Client: The target is DNA-directed RNA polymerase from Salisediminibacterium halotolerans.

Target sequence: METYEETLEQYMPMIYKTIQRWNLWRSEDQYAQIGRIALYEAWQKYDETKGDFAPFAQVYIHGRIRQELERSDRWTSRNVAVEPVTMTETAPSEEDQALDELFMTDWLENAALSGRERLWLTEYVVYNLKPSEIAKKHNVGTETVKSWRKQALKKCRANIPVELIK

Starting minibinder: PSEELKKRFREILKELKKIFRGEEDLEAAFEILRENREFLGDDMLKLLEEFERVMEEMEESGDDDDEDLFYDAERIFLKFLFYLHYFVR

In silico complex, binder last:
């Protein structure tokens, strides 16, 4: 395996591309640093049996940048926050959650999801929360959560290009 | 993953995306994944076992719990979509 310094030089363009695609250039230095830390974590945790490093690293970079965005008021509504593992007895480990979120984020790179829709998908897919648990957490009715699901999945379906086969 | 394995994953992913765009026939999705069990690594095999349990529970349960079981099955299906997409890039 290459040194971290060699890896960083190779993957800095991926970090800046993410910042550009997500319109984070106003806080570029902040997110670039987050991306470098995520890359270091991926480099430390990489296991060749889990696939190629490039997609693995991209998944970590996207997840950490997204986590910072959700922590920031600029990304989420004032009534929504990410609270990993505090709402369930069987929540996946932090590493499993990070990988699941990064896989989801990789799929959703170009989807126009609101902050609430992104939070809902994270709670549903990454944190394994049932719709009733999500409704309770956000103090809304279950029908409201079903509406969030419908809108989020509609956007996910629209994000599937025909050439995803390649 | 080998080029041959990625090619198989692309074929599986293509079929799963058709299901996702349509009416989310989760039983059809489960059957496609089960038919290709020999190509799945340990993490995806664990996920397939969970999928099987949920599908069996849906078949055995009455109407009153089917909604939660549907969401459990859909969550697993979405994880397969995301995971396979990641591996075929």
């Amino acid at each position: 395996m290459e040194t971290y310094e060699e890896t960083l030089e190779q993957y800095m363009p991926m970090i800046y591309k993410t910042i550009q695609r997500w319109n984070l250039w106003r806080s570029e230095d902040q997110y670039a640093q987050i991306g470098r830390i995520a890359l270091y974590e991926a480099w430390q945790k990489y296991d060749e049996t889990k696939g190629d490093f490039a997609p693995f690293a991209q998944v970590y970079i996207h997840g950490r940048i997204r986590q910072e965005l959700e922590r920031s008021d600029r990304w989420t509504s004032r009534n929504v926050a990410v609270e990993p593992v505090t709402m369930t007895e069987t929540a996946p480990s932090e590493e499993d959650q990070a990988l699941d979120e990064l896989f989801m984020t990789d799929w959703l790179e170009n989807a126009a999801l609101s902050g609430r829709e992104r939070l809902w998908l994270t709670e549903y897919v990454v944190y394994n929360l049932k719709p009733s648990e999500i409704a309770k957490k956000h103090n809304v009715g279950t029908e409201t959560v079903k509406s969030w699901r419908k809108q989020a999945l509609k956007k996910c379906r629209a994000n599937i290009p025909v050439e995803l086969i390649k | 993953p080998s080029e041959e394995l990625k090619k198989r994953f692309r074929e599986i992913l293509k079929e799963l995306k058709k299901i996702f765009r349509g009416e989310e026939d989760l039983e059809a999705a489960f059957e496609i994944l089960r038919e290709n069990r020999e190509f799945l690594g340990d993490d995806m095999l664990k996920l397939l076992e969970e999928f099987e349990r949920v599908m069996e529970e849906m078949e055995e349960s009455g109407d009153d719990d089917d909604e939660d079981l549907f969401y459990d099955a859909e969550r697993i299906f979405l994880k397969f979509l995301f995971y396979l997409h990641y591996f075929v890039r």

Consultant: Every structure and binding effect discussed here is a computed prediction, not a measurement.

Client: What does R8K/R21Q do in the first round?

Consultant: It is predicted to be neutral, so the starting sequence remains the working design. Both swaps sit in the binder's first helix. Position 8 has no lasting target contact either way, and Gln21 leans on the target's Ile160 as Arg21 does, which suggests that contact needs no charge.

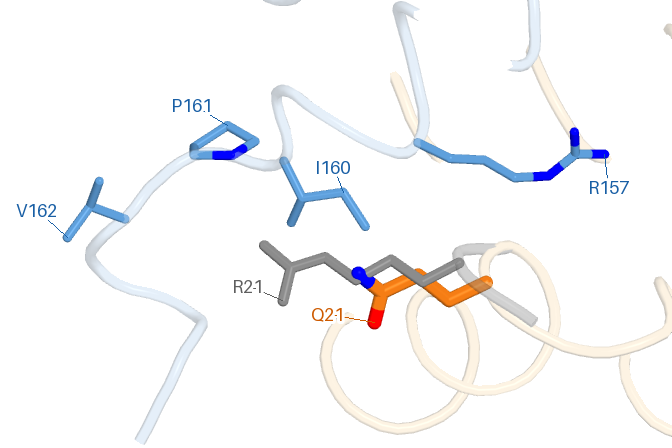
R21Q near target Arg157, Ile160 and Pro161, with the old side chain gray, the new one orange and target residues blue. Throughout, dashed lines are the polar contacts of just the one model drawn; only those that persist from model to model count as bonds in the text.

Client: And K79T, in the fourth helix?

Consultant: Computed binding goes down. The binder's Lys79 lies against target Val125 and hydrogen-bonds to target Asn128. Threonine only grazes Val125, and the binder settles differently. The shorter side chain probably lacks the reach, so Lys79 stays.

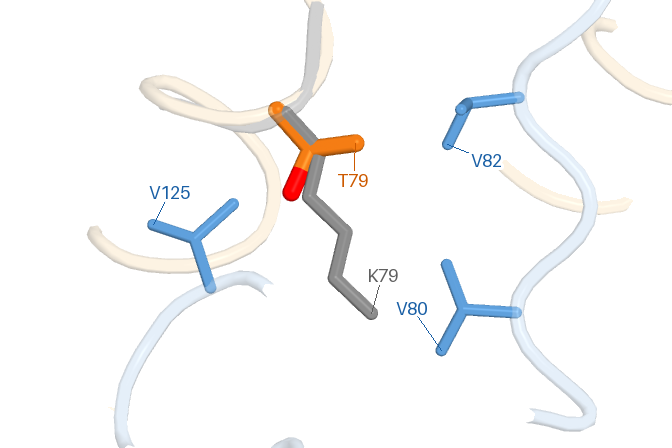
K79T with target Val80, Val82 and Val125, the old binder overlaid on the new pose.

Client: What about E67A/R89M?

Consultant: The pair is predicted to impair binding and is dropped. Glu67, in the binder's fourth helix, forms a salt bridge with target Lys146, while Arg89, at the binder's tail, forms one with target Asp106. Uncharged replacements lose both bridges, a plausible cause, though I can't divide the cost between them.

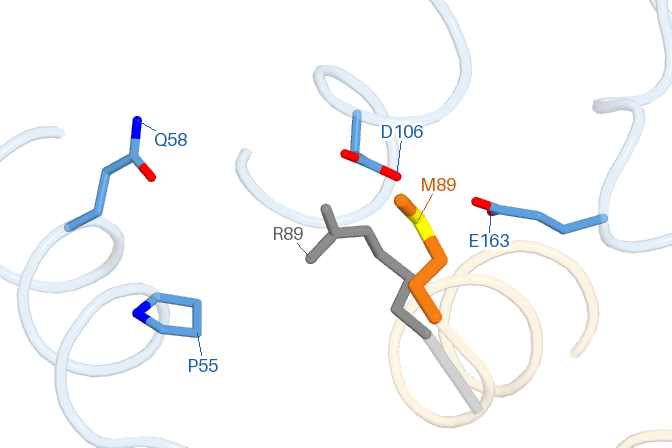
R89M with target Pro55, Gln58, Asp106 and Glu163.

Client: How does E24D/L78M fare?

Consultant: Predicted binding is about the same, and neither swap is kept. In a binder loop, the shorter Asp24 loses the salt bridges Glu24 makes with target Arg149 and Arg157. In the fourth helix, Met78 retains leucine's contacts with target Val125 and Leu153 but leaves Tyr124. The bridges may be dispensable, or new contacts with target Pro161 may compensate.

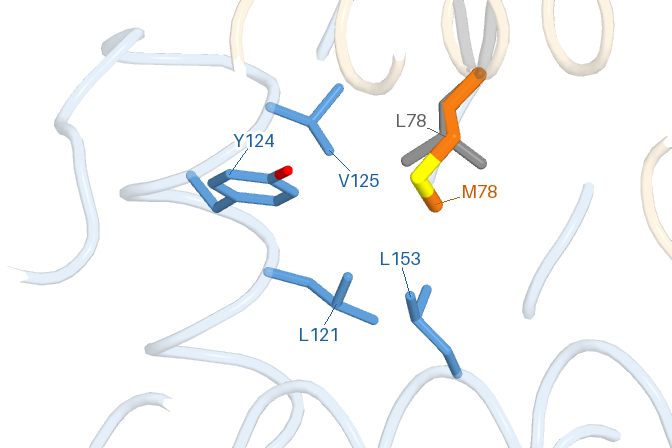
L78M with target Tyr124, Val125 and Leu153, the old binder overlaid on the new pose.

Client: What happens with F20M, in the first helix?

Consultant: That design is predicted to bind more weakly. The binder's Phe20 nestles among target Trp107, Leu153, Cys156, Arg157 and Ile160. Methionine holds on to only Cys156 and Arg157, and the binder moves. A broad ring seems to fill this largely hydrophobic pocket better than a slim, flexible chain, so Phe20 remains.

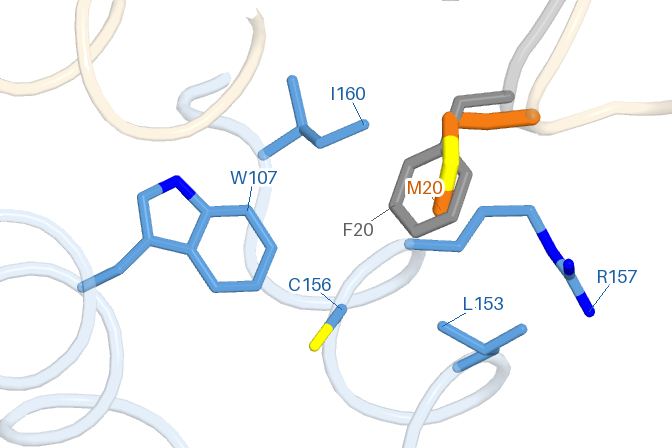
F20M among target Trp107, Leu153, Cys156, Arg157 and Ile160.

Client: And F82Y/R89E?

Consultant: Together they are predicted to be deleterious, and both are discarded. Phe82, in the binder's fourth helix, touches target Phe103, Met104, Trp107 and Val125. Tyrosine loses Phe103 and Val125, perhaps because its hydroxyl suits that greasy patch poorly. Glu89 also gives up the bridge to target Asp106, whose charge it now shares. Either swap could be responsible.

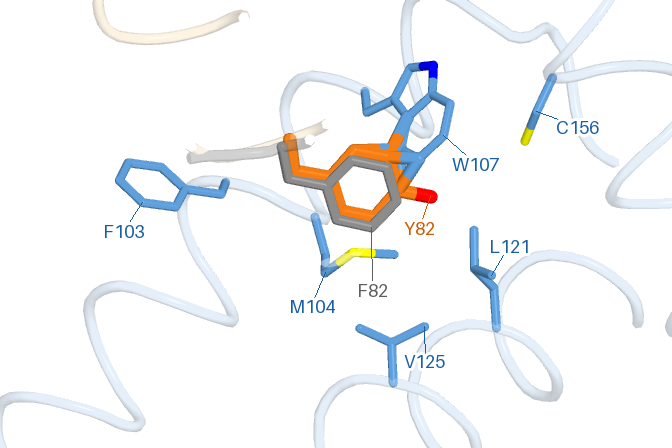
F82Y with target Phe103, Met104, Trp107 and Val125.

Client: What does K6F/E24L do?

Consultant: Computed binding hardly moves, so the working design stands. Position 6, in the binder's first helix, stays off the target. Leu24 cannot bridge to target Arg149 and Arg157, and, as with aspartate, there is no clear penalty. Those bridges look less important than their appearance suggests.

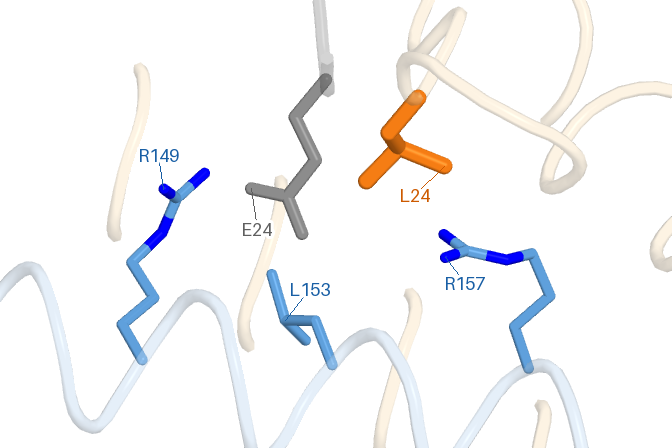
E24L with target Arg149, Leu153 and Arg157.

Client: How about H85Y, in the fourth helix?

Consultant: It is predicted to improve binding and enters the working design. The binder's His85 touches only target Trp107. Tyrosine keeps that contact, extends to Asp106 and Pro161, and hydrogen-bonds to Asn110. A larger ring with a polar tip appears well suited to this mix of aromatic and polar target residues.

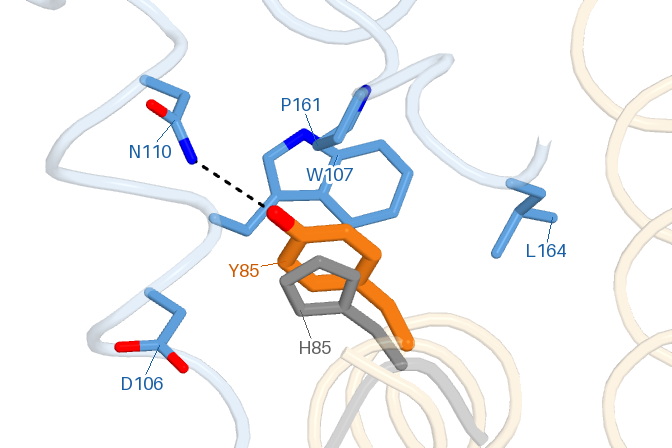
H85Y with target Asp106, Trp107, Asn110 and Pro161.

Client: What about D68P, in the same helix?

Consultant: Computed binding falls sharply, so Asp68 stays. That binder residue rests against target Lys130, which proline only brushes. So small a contact change hardly explains the size of the drop. Proline lacks a backbone hydrogen-bond donor and may disturb a helix that carries much of the interface.

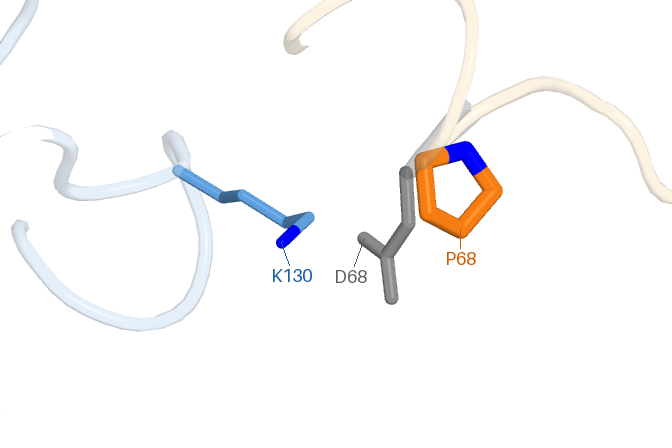
D68P beside target Lys130.

Client: And F82Y/Y83D?

Consultant: This pair is predicted to bind far worse and is set aside. The binder's Tyr82 again loses target Phe103 and Val125, while its neighbor Asp83 abandons the contact Tyr83 makes with Phe103. Binder Lys79 also loses a salt bridge to target Asp100. Pulling both rings off Phe103 and adding an acid near Asp100 may explain it, but neither swap is isolated.

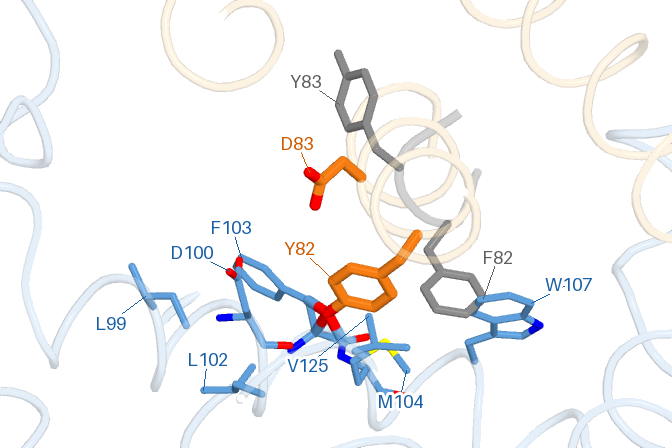
F82Y/Y83D with target Asp100, Phe103, Met104, Trp107 and Val125.

Client: What comes of Y86M?

Consultant: It is predicted to bind worse, so the tyrosine is retained. Near the end of the binder's fourth helix, Tyr86 lies against target Leu102 and Phe103 and hydrogen-bonds to the backbone of target Lys50. Methionine merely skims target Arg66 in a repositioned complex. It probably cannot replace the flat ring and its hydroxyl.

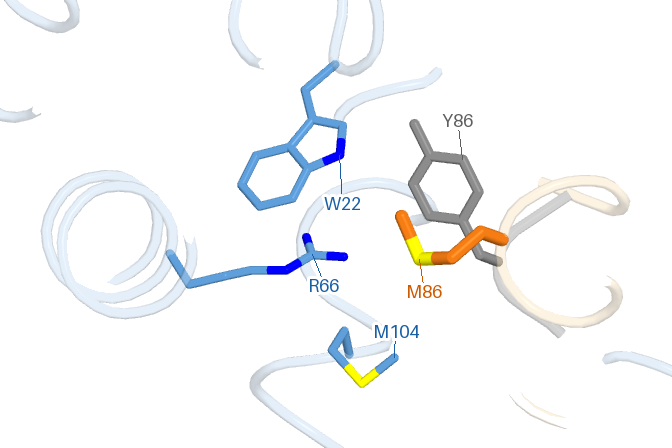
Y86M with target Trp22, Arg66 and Met104, the old binder overlaid on the new pose.

Client: How does L13Y/K14R do, in the first helix?

Consultant: Computed binding goes up, and both swaps join Tyr85 in the working design. The binder's Leu13 scarcely reaches target Leu164, and Lys14 has no firm partner. Tyr13 hydrogen-bonds to target Trp107 and the backbone of Pro161, and touches Glu163. Arg14 forms a salt bridge with that same glutamate. Together they seem to secure the target's C-terminal loop, though their separate shares are unknown.

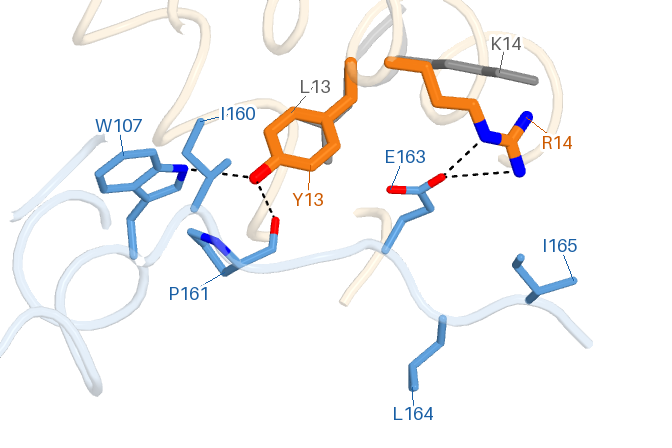
L13Y/K14R with target Trp107, Pro161, Glu163 and Leu164.

Client: And E50K, in the third helix?

Consultant: The charge reversal is predicted to be neutral and is not adopted. Neither side chain engages the target, which probably explains the tolerance.

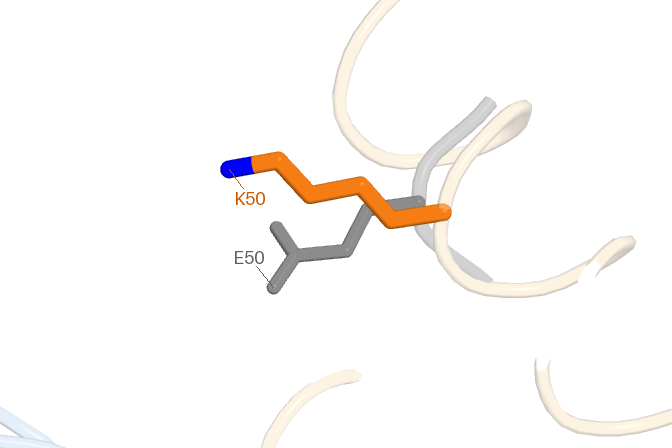
E50K, with no target residue close enough to be drawn.

Client: What about K17V/R21Q, in the first helix?

Consultant: The design is predicted to bind more weakly, so neither carries forward. Binder Lys17 touches target Ile160 and bridges to Glu163. Valine touches Ile160 and Val162 but loses the bridge, and binder Arg10, Tyr13 and Arg14 also lose close contact with Glu163. Gln21 stays on Ile160 and adds a hydrogen bond to the backbone of target Arg157. Since R21Q appears in a neutral round earlier, K17V is the likelier cause, though unproven.

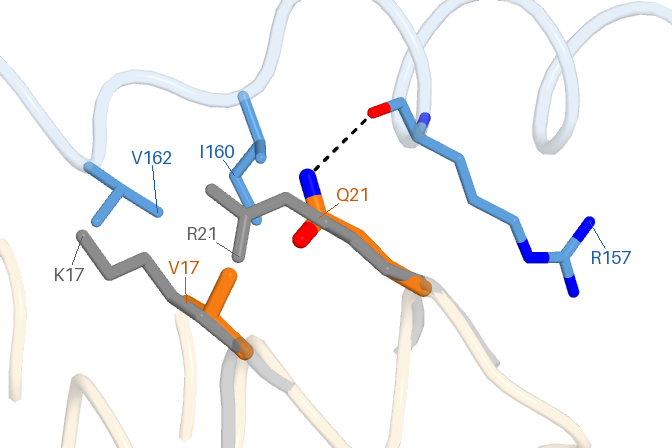
K17V/R21Q with target Arg157, Ile160 and Val162, the old binder overlaid on the new pose.

Client: What does G41T/F70W do?

Consultant: Predicted binding is essentially unchanged, and so is the working design. Position 41, in a binder loop, stays clear of the target. In the fourth helix, Trp70 sits against target Arg149, which Phe70 only grazes. A closer contact evidently need not bring a gain.

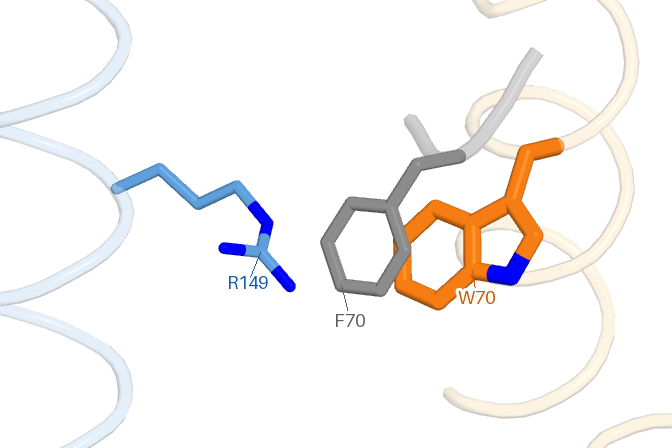
F70W beside target Arg149.

Client: And R14K/R75H?

Consultant: The combination is predicted to impair binding and is left out. Binder Lys14 preserves the bridge to target Glu163. In the fourth helix, His75 keeps arginine's contacts with target Tyr124 and Asn128 and hydrogen-bonds to the backbone of Leu129, but loses Val125. The binder also shifts, breaking its bridges to target Lys130 and Arg149. I suspect the shorter histidine, but the pairing leaves that open.

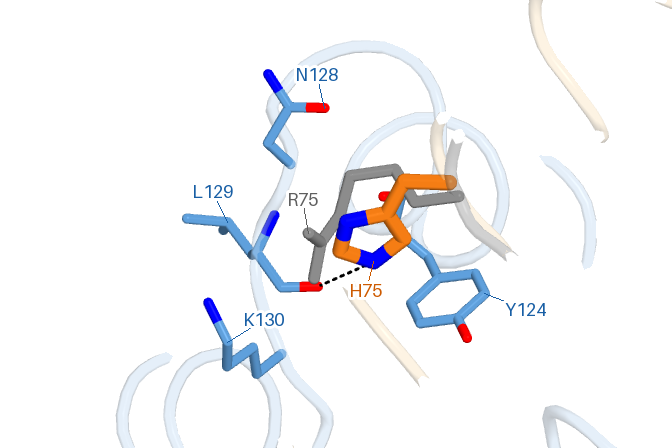
R75H with target Tyr124, Asn128, Leu129 and Lys130, the old binder overlaid on the new pose.

Client: How does Y13F/K17L fare?

Consultant: Computed binding goes down, and both are rejected. Without a hydroxyl, binder Phe13 still touches target Trp107 but loses the hydrogen bonds to it and to Pro161. Leu17 keeps target Ile160 but, like valine, cannot bridge to Glu163, and binder Arg14 loses its bridge too. The target's loop appears to favor polar partners, though the effects can't be separated.

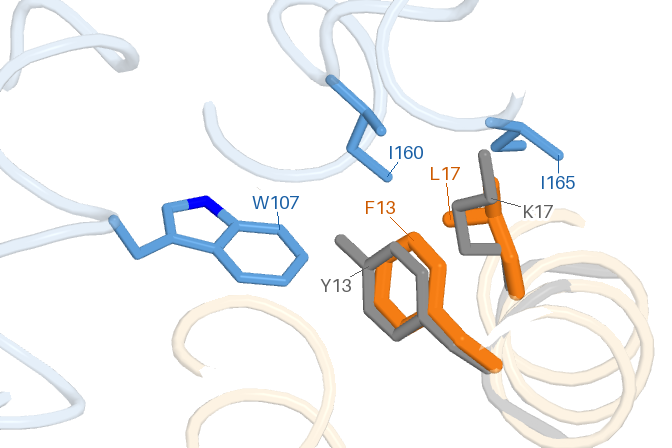
Y13F/K17L with target Trp107, Ile160 and Ile165, the old binder overlaid on the new pose.

Client: What about E31D, in the second helix?

Consultant: It is predicted to be neutral, and Glu31 stays. The swap shortens an acidic binder side chain that has no regular contact with the target in either form.

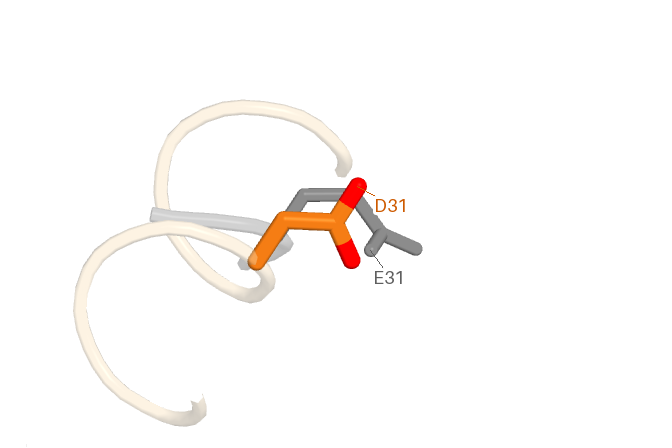
E31D, with no target residue close enough to be drawn.

Client: Which design comes out best overall?

Consultant: The one carrying L13Y/K14R/H85Y. It has a confidently modelled interface and is predicted to bind far more tightly than the starting design.

Final sequence: PSEELKKRFREIYRELKKIFRGEEDLEAAFEILRENREFLGDDMLKLLEEFERVMEEMEESGDDDDEDLFYDAERIFLKFLFYLYYFVR

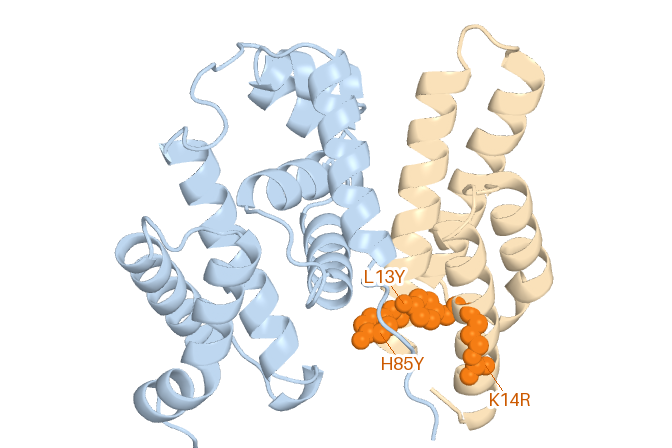
The whole final complex, with the target pale blue, the binder pale orange and side chains that differ from the start as orange spheres.

Client: So what does this target want from a binder?

Consultant: The predictions favor aromatic side chains on the binder's first and fourth helices, covering the target's hydrophobic surface around Phe103, Trp107, Val125 and Leu153. Single swaps support phenylalanine at binder position 20 and tyrosine at 85 and 86. Paired swaps point, less firmly, to keeping Phe82 and Tyr83.

Around that core, they favor polar side chains with reach. Binder Tyr13 offers hydrogen bonds to target Trp107 and Pro161, and positive charges at 14 and 17 meet target Glu163. Binder Lys79 reaches target Asp100 and Asn128, while Arg75 lies along target Tyr124 and Arg89 pairs with target Asp106. Of these, only Lys79 is supported by a swap made alone.

The predictions argue against proline at binder position 68, methionine in place of the rings at 20 and 86, and probably a hydroxyl at 82, an acid at 83 or a hydrophobic residue at 17. The salt bridges from binder Glu24 look optional, and swaps away from the interface bring no computed gain.